# Design review: a minibinder for a possible GlcG protein

The target is a possible GlcG protein from Actinomycetes, or perhaps one domain of it.

Target sequence: MQNVTITKQSISADAAKRAIEAGEAEAARLGLAASIAILDESGILKALSRMDNSLLSGIQVSQDKAYSSVATQLPTSAWIGVTSASKDFELGLFSIDRICPISGGVPIVLEGRVIGAVGVSGGMPDQDEQIANAAAAVLAS

Starting binder sequence: SRLARLEIQHDGRRFVVFAFIFNDEPQAFVIFKDDDGEYEAVPLEAEIVEEDGDRVTVELTAEVEDNPDVRRAVKKGTTLVVER

Predicted starting complex, target first:
Amino acid sequence: MQNVTITKQSISADAAKRAIEAGEAEAARLGLAASIAILDESGILKALSRMDNSLLSGIQVSQDKAYSSVATQLPTSAWIGVTSASKDFELGLFSIDRICPISGGVPIVLEGRVIGAVGVSGGMPDQDEQIANAAAAVLAS
Amino acid sequence: SRLARLEIQHDGRRFVVFAFIFNDEPQAFVIFKDDDGEYEAVPLEAEIVEEDGDRVTVELTAEVEDNPDVRRAVKKGTTLVVER
């Protein structure tokens, strides 16, 4: 490599706010209160929404789902096959700090590059992912 | 990283190999999207082949025989470096 540096794209604060608003709208449509976390491409918290009446545990879990998604560059639902295949896979993954292999984390992708991630906690795992997808989708267009 | 990641592109498809150590045993698997757009996960056989402090080198020890897409993309001998 001849360059000392690289250029990378990271989600802006304004985009994170828009993603949060879309996620809150979807949670409300489902009748749910959730925590919605936006992490940047480096796994650093960019924005967090703590909807009224959401569970206290969702604050950290939403961030862990987002972190897992940006770190692996996969939605956390992609891990269902792993955790279903072996208790050792499931227990081992949960033993790693900041890894939450439960649905509700999705990468935010722009032109094929992961620029951040959304994590949601507050409903059932598939509902959390539905909310996360709604948040991420507002930025794809 | 305690969850090691290696991305392989093969025939326009993305295969992501992961490895970690649990109970002193290497755990490895590959995740990819199938033709229907659904994520699949396939366990991989692996062994520890080198340890240097907290750094552990894990090597895939067998080809997957019952998944042709994985077999073509993810080869025996592939290594990942995992933090214990």

All structures and outcomes described here were predicted by computation, not measured in experiments.

## 1. Leu3Gly/Phe22Lys/Ile31Met

In the starting binder, loop residue Leu3 touched target Trp79, Leu93 and Ile99. Phe22, on strand 2, covered target Asp88, Leu91 and Gly92, and Ile31, on strand 3, met target Leu74, Ala78, Trp79 and Val82. Predicted binding was much weaker with the three changes. No reliable bound structure emerged. Stripping nonpolar surface from positions 3 and 22 was a plausible cause, but the individual effects could not be separated.

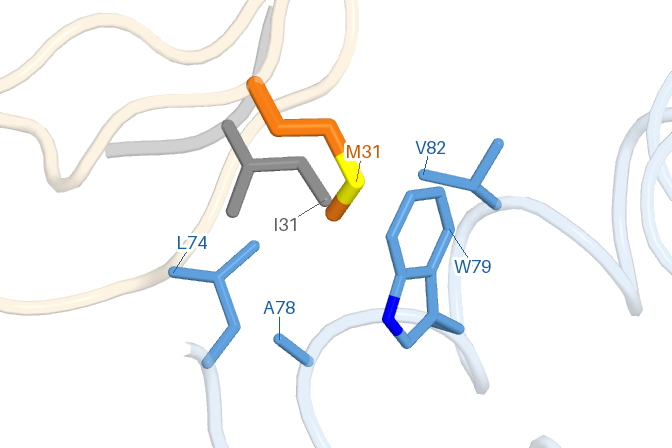
Ile31Met beside target Leu74, Ala78, Trp79 and Val82, with the old side chain gray, the new one orange and target residues blue. These views use one predicted model apiece and draw its polar contacts as dashes; the discussion ignores those that don't recur across predictions.

## 2. Tyr39Leu

Binder Tyr39, on strand 4, lay against target Leu74, Pro75 and Ala78, where a loop enters a helix. Computed binding fell sharply, and the variant could not be placed on the target with confidence. Leucine is also hydrophobic, so the loss suggested a need for the ring's reach or flat shape.

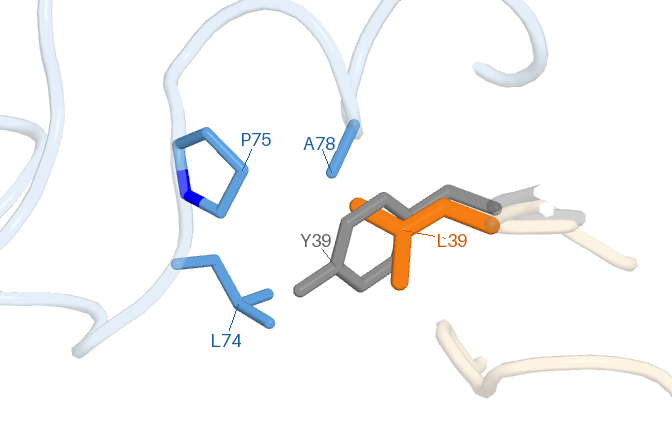
Tyr39Leu laid onto the earlier design's pose, with target Leu74, Pro75 and Ala78.

## 3. Phe22Lys

This variant changed only the binder ring covering target Asp88, Leu91 and Gly92. It was predicted to bind far worse. Lys22 hydrogen-bonded to the backbone of Asp88 and stayed against Gly92, but left Leu91. Binder Arg2 also lost target Ile96, and binder Phe20 lost target Leu93. Glycine leaves a helix surface open for a flat ring, which a flexible, charged chain probably replaced poorly.

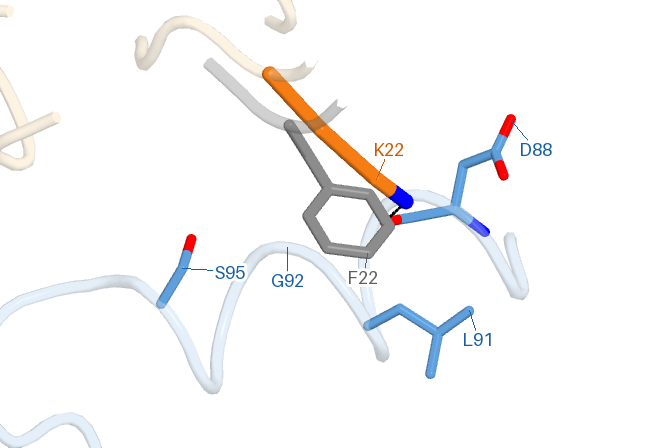
Phe22Lys with target Asp88, Leu91, Gly92 and Ser95.

## 4. Phe29Trp/Ile31Thr/Tyr39Lys

Binder Phe29, on strand 3, touched target Trp79 and Val82, while binder Ile31 and Tyr39 shared target Leu74 and Ala78. Together the changes were expected to hurt binding badly. The prediction gave no dependable pose. Added bulk at position 29 or added polarity at 31 and 39 could each have disrupted this nonpolar patch.

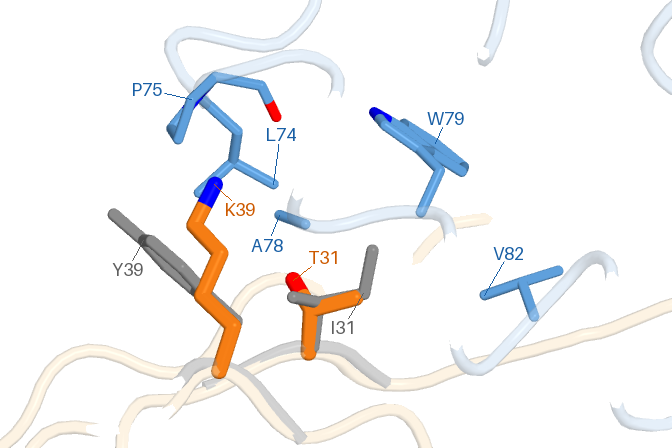
Tyr39Lys and Ile31Thr laid onto the earlier design's pose, with target Leu74, Pro75, Ala78, Trp79 and Val82.

## 5. Arg2Leu

Arg2, in the binder's opening loop, rested on target Ile96. With leucine there, predicted binding was weaker. Leu2 only grazed Ile96. Arginine's long chain may have reached a surface that the shorter leucine could not, despite the apparent hydrophobic match.

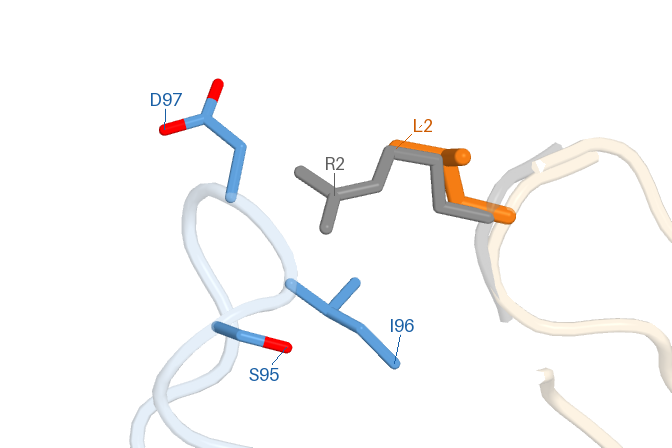
Arg2Leu with target Ser95, Ile96 and Asp97.

## 6. Phe22Asn

An amide replaced the binder ring over target Asp88, Leu91 and Gly92. Computed binding went down. Like lysine, Asn22 bonded to the Asp88 backbone and kept Gly92 while losing Leu91. Binder Arg5 gained a hydrogen bond to target Gln73, but the new polar contacts apparently did not repay the lost aromatic packing.

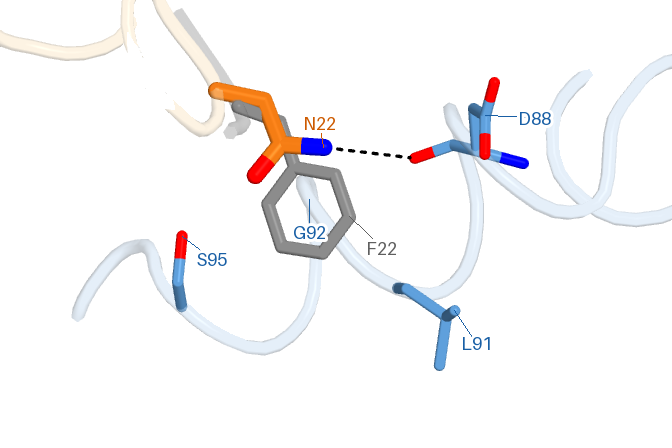
Phe22Asn with target Asp88, Leu91, Gly92 and Ser95.

## 7. Arg2His/Phe20His/Tyr39Asp

Binder Phe20, on strand 2, touched target Phe89, Gly92, Leu93 and Ile96. Arg2 also met Ile96, and Tyr39 covered target Leu74, Pro75 and Ala78. The variant was predicted to bind worse. His2 had no lasting contact, His20 kept only Gly92 and Ile96, and Asp39 only Ala78. Other contacts shifted both ways, but thinner nonpolar packing at all three sites was the likely cost.

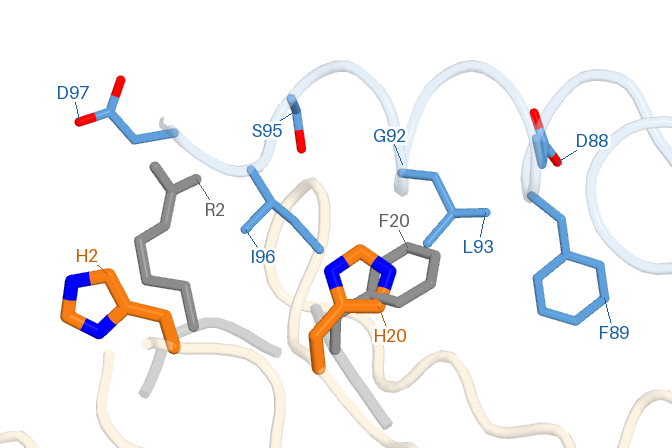
Phe20His and Arg2His with target Phe89, Gly92, Leu93, Ser95 and Ile96.

## 8. Arg2Val/Phe22Trp/Ile31Phe

These changes shortened binder Arg2, beside target Ile96, and enlarged Phe22 and Ile31, which lay near target Gly92 and Trp79 respectively. Predicted binding was far weaker. Val2 made no stable contact, whereas Trp22 added target Ser95 and Phe31 kept isoleucine's partners. Elsewhere, binder Arg14 lost its hydrogen bond to the target Gln73 backbone, and binder Leu3 and Ala41 lost packing. The larger rings may have shifted the binder, adding to the loss at position 2.

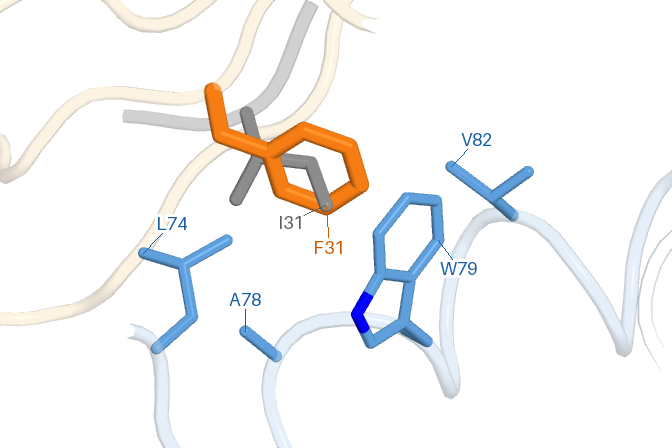
Ile31Phe with target Leu74, Ala78, Trp79 and Val82.

## 9. Phe20Leu

Binder Phe20 had spanned target Phe89, Gly92, Leu93 and Ile96. The variant was predicted to bind better and replaced the starting sequence as the best design so far. Leu20 kept all those partners except Ile96. Binder Arg2 gained a hydrogen bond to target Ser95, and binder Leu3 and Phe29 reached target Phe89 and Ala85 respectively, though some other packing was lost. A smaller, still nonpolar side chain may have let the binder settle more comfortably against the helix.

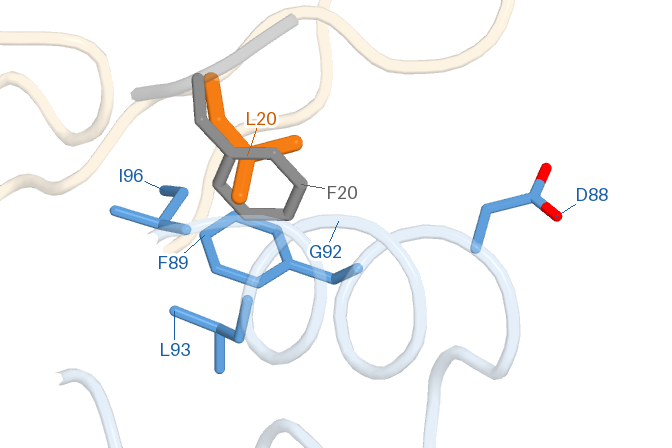
Phe20Leu with target Asp88, Phe89, Gly92, Leu93 and Ile96.

## 10. Arg5Tyr/Phe22Asn/Tyr39Met

Binder Arg5, on strand 1, lay along target Thr72 and Gln73 and hydrogen-bonded to the Thr72 backbone. Phe22 and Tyr39 still covered the patches around target Leu91 and Pro75. Computed binding dropped steeply from the Leu20 design. Tyr5 merely brushed Gln73, Asn22 again traded packing for a backbone bond, and Met39 kept only target Ala78. Binder Arg2 also lost its bonds to target Ser95, so several losses probably added up.

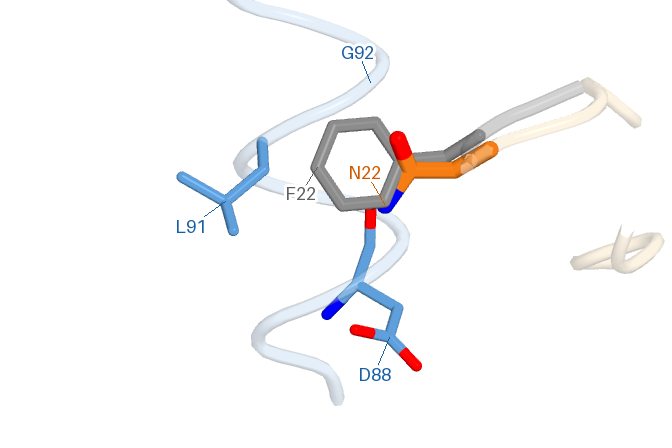
Phe22Asn with target Asp88, Leu91 and Gly92.

## 11. Leu3Ile/Phe22Tyr/Tyr39Phe

Binder Leu3 now touched target Trp79, Phe89 and Leu93, while Phe22 and Tyr39 held their patches around target Leu91 and Pro75. These conservative changes were expected to hurt binding. Both new rings kept their predecessors' contacts, but Ile3 exchanged Trp79 and Phe89 for target Ile96 and Ile99. That made isoleucine's different branching a suspect, although it was never tested alone.

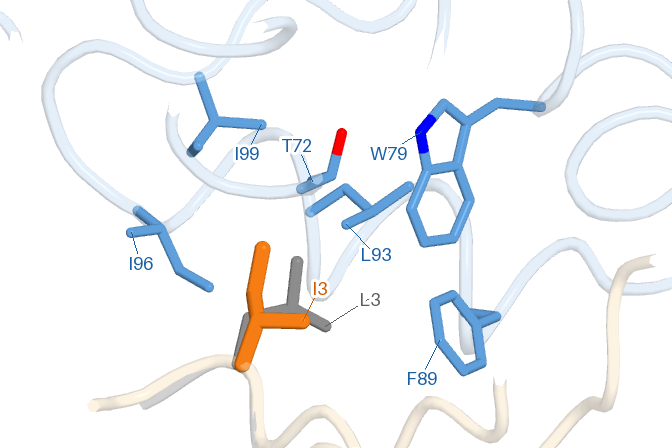
Leu3Ile with target Trp79, Phe89, Leu93, Ile96 and Ile99.

## 12. Pro43Phe

Binder Pro43, on strand 4, had no consistent target contact in the best design so far. Phenylalanine made predicted binding weaker. The ring reached target Val82, Ala85 and Phe89, but binder Leu3 lost Phe89 and Leu93, and binder Arg2 lost a bond to target Ser95. Binder Phe29 had already been using the ring's new partners, so crowding may have outweighed the added contacts.

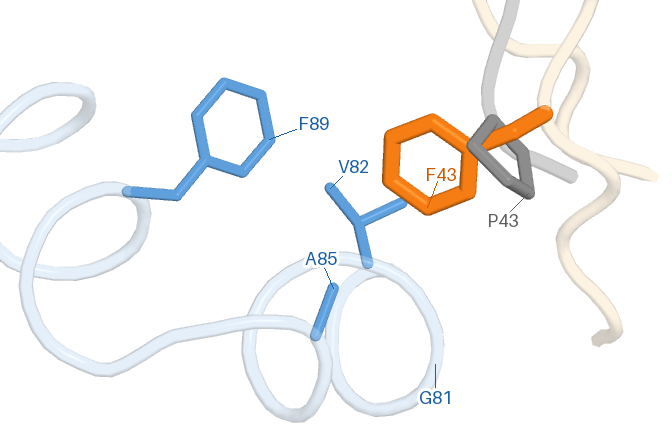
Pro43Phe with target Gly81, Val82, Ala85 and Phe89.

## 13. Val16Asn/Phe22Tyr/Phe29Val

Binder Val16, on strand 2, had no firm contact. Phe22 covered target Asp88, Leu91 and Gly92, and Phe29 touched target Val82, Ala85, Ser86 and Phe89. Computed binding went up, and all three changes were carried forward with Leu20. Asn16 reached target Leu74, Tyr22 kept the ring's partners, and Val29 retained only Phe89. Binder Phe18, Gln27 and Pro43 gained packing on target Phe89, Asp88 and Ala85 respectively, while binder Arg14 and Ile31 lost contacts. A smaller residue 29 may have let its neighbors approach, but no single change could be credited.

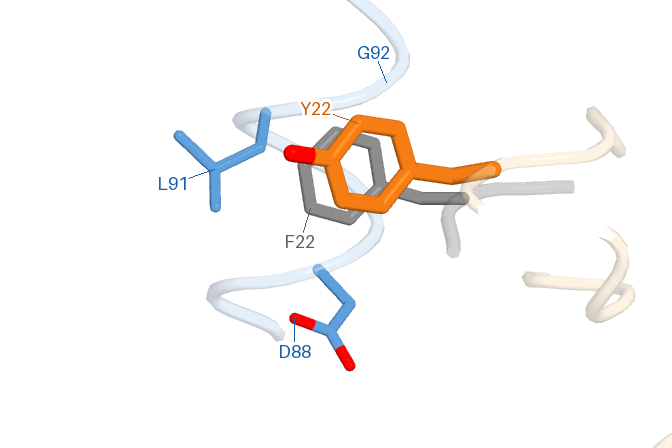
Phe22Tyr with target Asp88, Leu91 and Gly92.

## 14. Asp66Glu

Asp66 sat in a binder loop without sustained contact with the target. Predicted binding was essentially unchanged, and Asp66 was kept. Glu66 made no lasting contact either, so lengthening this side chain while preserving its charge probably gave the interface little to respond to.

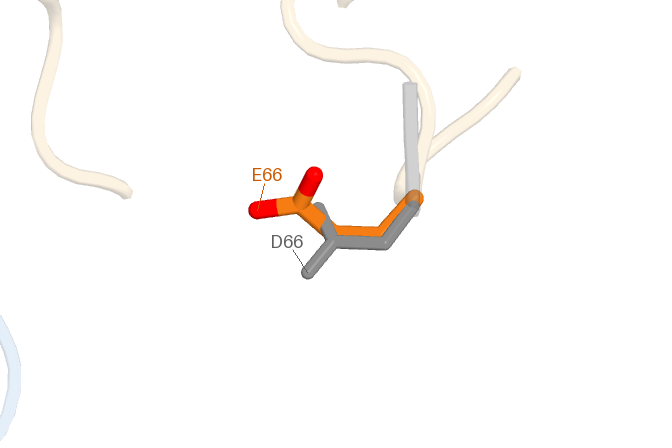
Asp66Glu, with no target residue close enough to be drawn.

## 15. Arg2Asn/Arg5Leu/Ala19Lys

Binder Arg2 hydrogen-bonded to the side chain and backbone of target Ser95 and rested on Ile96. Arg5 lay against target Thr72 and Gln73, and Ala19, on strand 2, just reached target Phe89. The variant was predicted to bind much worse. Asn2, Leu5 and Lys19 made only glancing contacts, and binder Asn16 lost target Leu74. Removing both long arginines was a likely cause, though a cost from Lys19 could not be excluded.

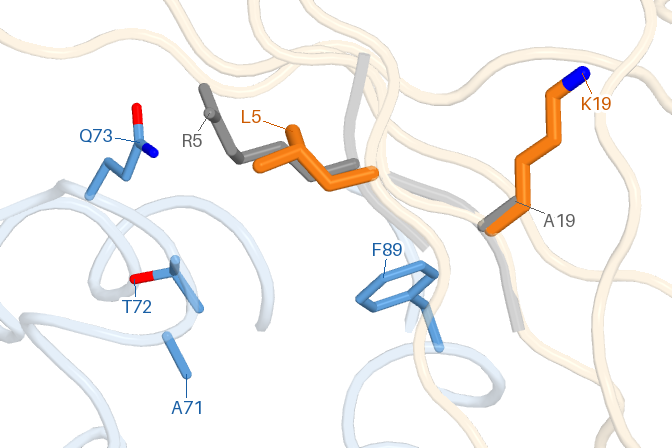
Arg5Leu and Ala19Lys with target Ala71, Thr72, Gln73 and Phe89.

## 16. Pro43Phe

Binder Pro43 now touched target Ala85, in a design carrying Asn16, Tyr22 and Val29. Predicted binding was stronger with phenylalanine, and this became the best design so far. Phe43 covered target Val82, Ala85, Ser86 and Phe89, the patch once held by binder Phe29. Binder Val29 gained target Trp79 and Val82, and binder Ile31 regained Val82, while Asn16, Phe18 and Gln27 lost some packing. The contrast with variant 12 suggested that shrinking residue 29 had made room for the ring, although the two backgrounds also differed at positions 16 and 22.

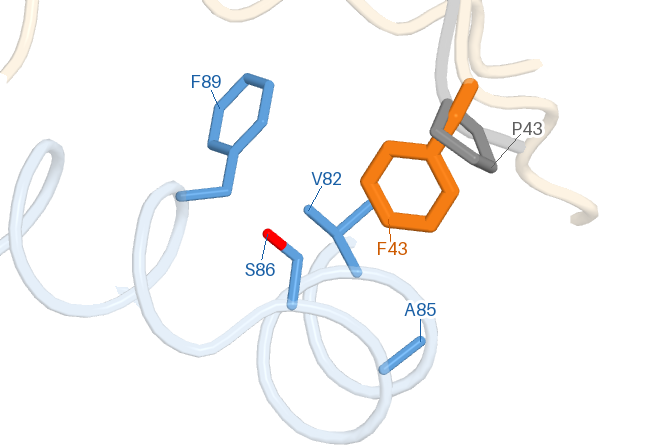
Pro43Phe with target Val82, Ala85, Ser86 and Phe89.

## 17. Arg5Leu/Leu20Phe/Tyr22Phe

Binder Arg5 hydrogen-bonded to the target Thr72 backbone, Leu20 touched target Phe89, Gly92 and Leu93, and Tyr22 covered target Asp88, Leu91 and Gly92. Computed binding declined. Leu5 lost the bond and only skimmed the target, Phe20 regained target Ile96, and Phe22 matched tyrosine's contacts. Binder Val29 and Ile31 both lost target Val82. The result fitted the earlier preference for Leu20, but losing Arg5 could also have explained it.

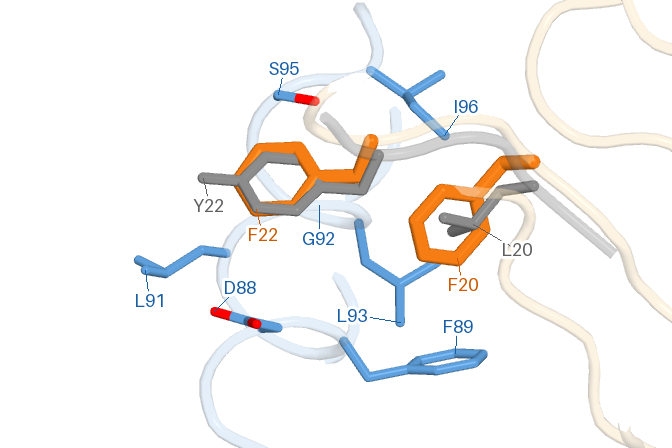
Leu20Phe and Tyr22Phe with target Asp88, Phe89, Leu91, Gly92, Leu93 and Ile96.

## 18. Arg2Glu/Leu20Glu/Phe43Ile

Binder Arg2 held target Ser95 and Ile96, Leu20 met target Phe89, Gly92 and Leu93, and Phe43 covered the patch around target Ala85. The combination was expected to hurt binding. Glu2 lost the Ser95 bonds, and Ile43 kept only Phe89. Glu20 stayed against Phe89 and Gly92 but swapped packing on Leu93 for a bond to its backbone. Placing a charge in this nonpolar site probably compounded the other losses.

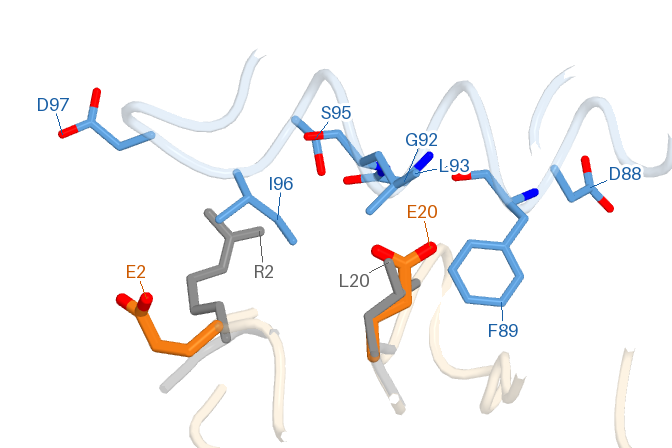
Leu20Glu and Arg2Glu with target Phe89, Gly92, Leu93, Ser95, Ile96 and Asp97.

## 19. Tyr39Lys

Binder Tyr39 still lay over target Leu74, Pro75 and Ala78. The lysine variant was predicted to bind worse. Lys39 kept Pro75 and Ala78 but lost Leu74. As with leucine in variant 2, a chain without a ring seemed unable to cover this patch as well.

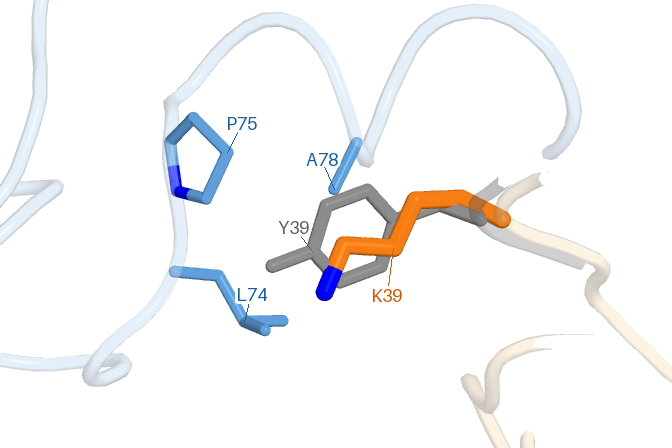
Tyr39Lys with target Leu74, Pro75 and Ala78.

## The resulting design

Variant 16 was the best overall, carrying Val16Asn/Phe20Leu/Phe22Tyr/Phe29Val/Pro43Phe. It was predicted to bind far better than the starting design, with a confidently modelled interface.

Final binder sequence: SRLARLEIQHDGRRFNVFALIYNDEPQAVVIFKDDDGEYEAVFLEAEIVEEDGDRVTVELTAEVEDNPDVRRAVKKGTTLVVER

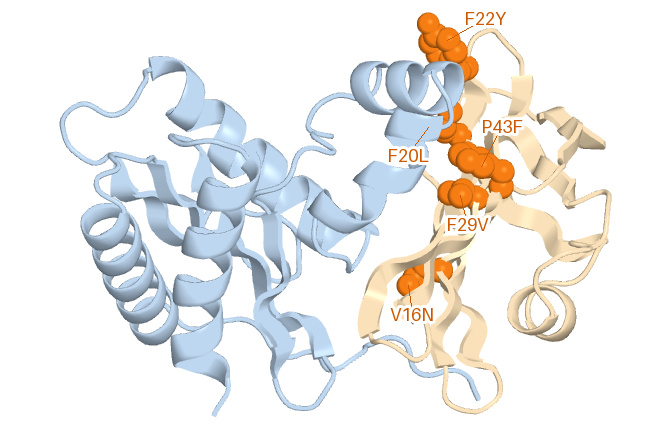
The final complex, with the target pale blue, the binder pale orange and side chains that differ from the start as orange spheres.

## What this target wants from a binder

The predictions favored nonpolar coverage of the target's helices, with side chains sized to fit together. Binder position 20 did best with leucine against target Phe89, Gly92 and Leu93. Position 22 favored an aromatic ring over target Asp88, Leu91 and Gly92, with no clear choice between tyrosine and phenylalanine. Position 39 favored tyrosine over target Leu74, Pro75 and Ala78. The patch around target Val82, Ala85 and Phe89 seemed to suit a single ring, best supplied by binder Phe43 beside a small Val29.

Binder Leu3, Phe18 and Ile31 completed the packing around target Trp79, though none was changed alone. At the edges, the predictions favored the long Arg2, bonding to target Ser95, and less certainly Arg5, bonding to the target Thr72 backbone.

They disfavored shortening those arginines, putting large rings at both 29 and 43, and replacing the rings at 22 or 39 with nonaromatic side chains. Above all, variants that traded nonpolar packing at 20 or 22 for a backbone hydrogen bond were consistently predicted to bind worse.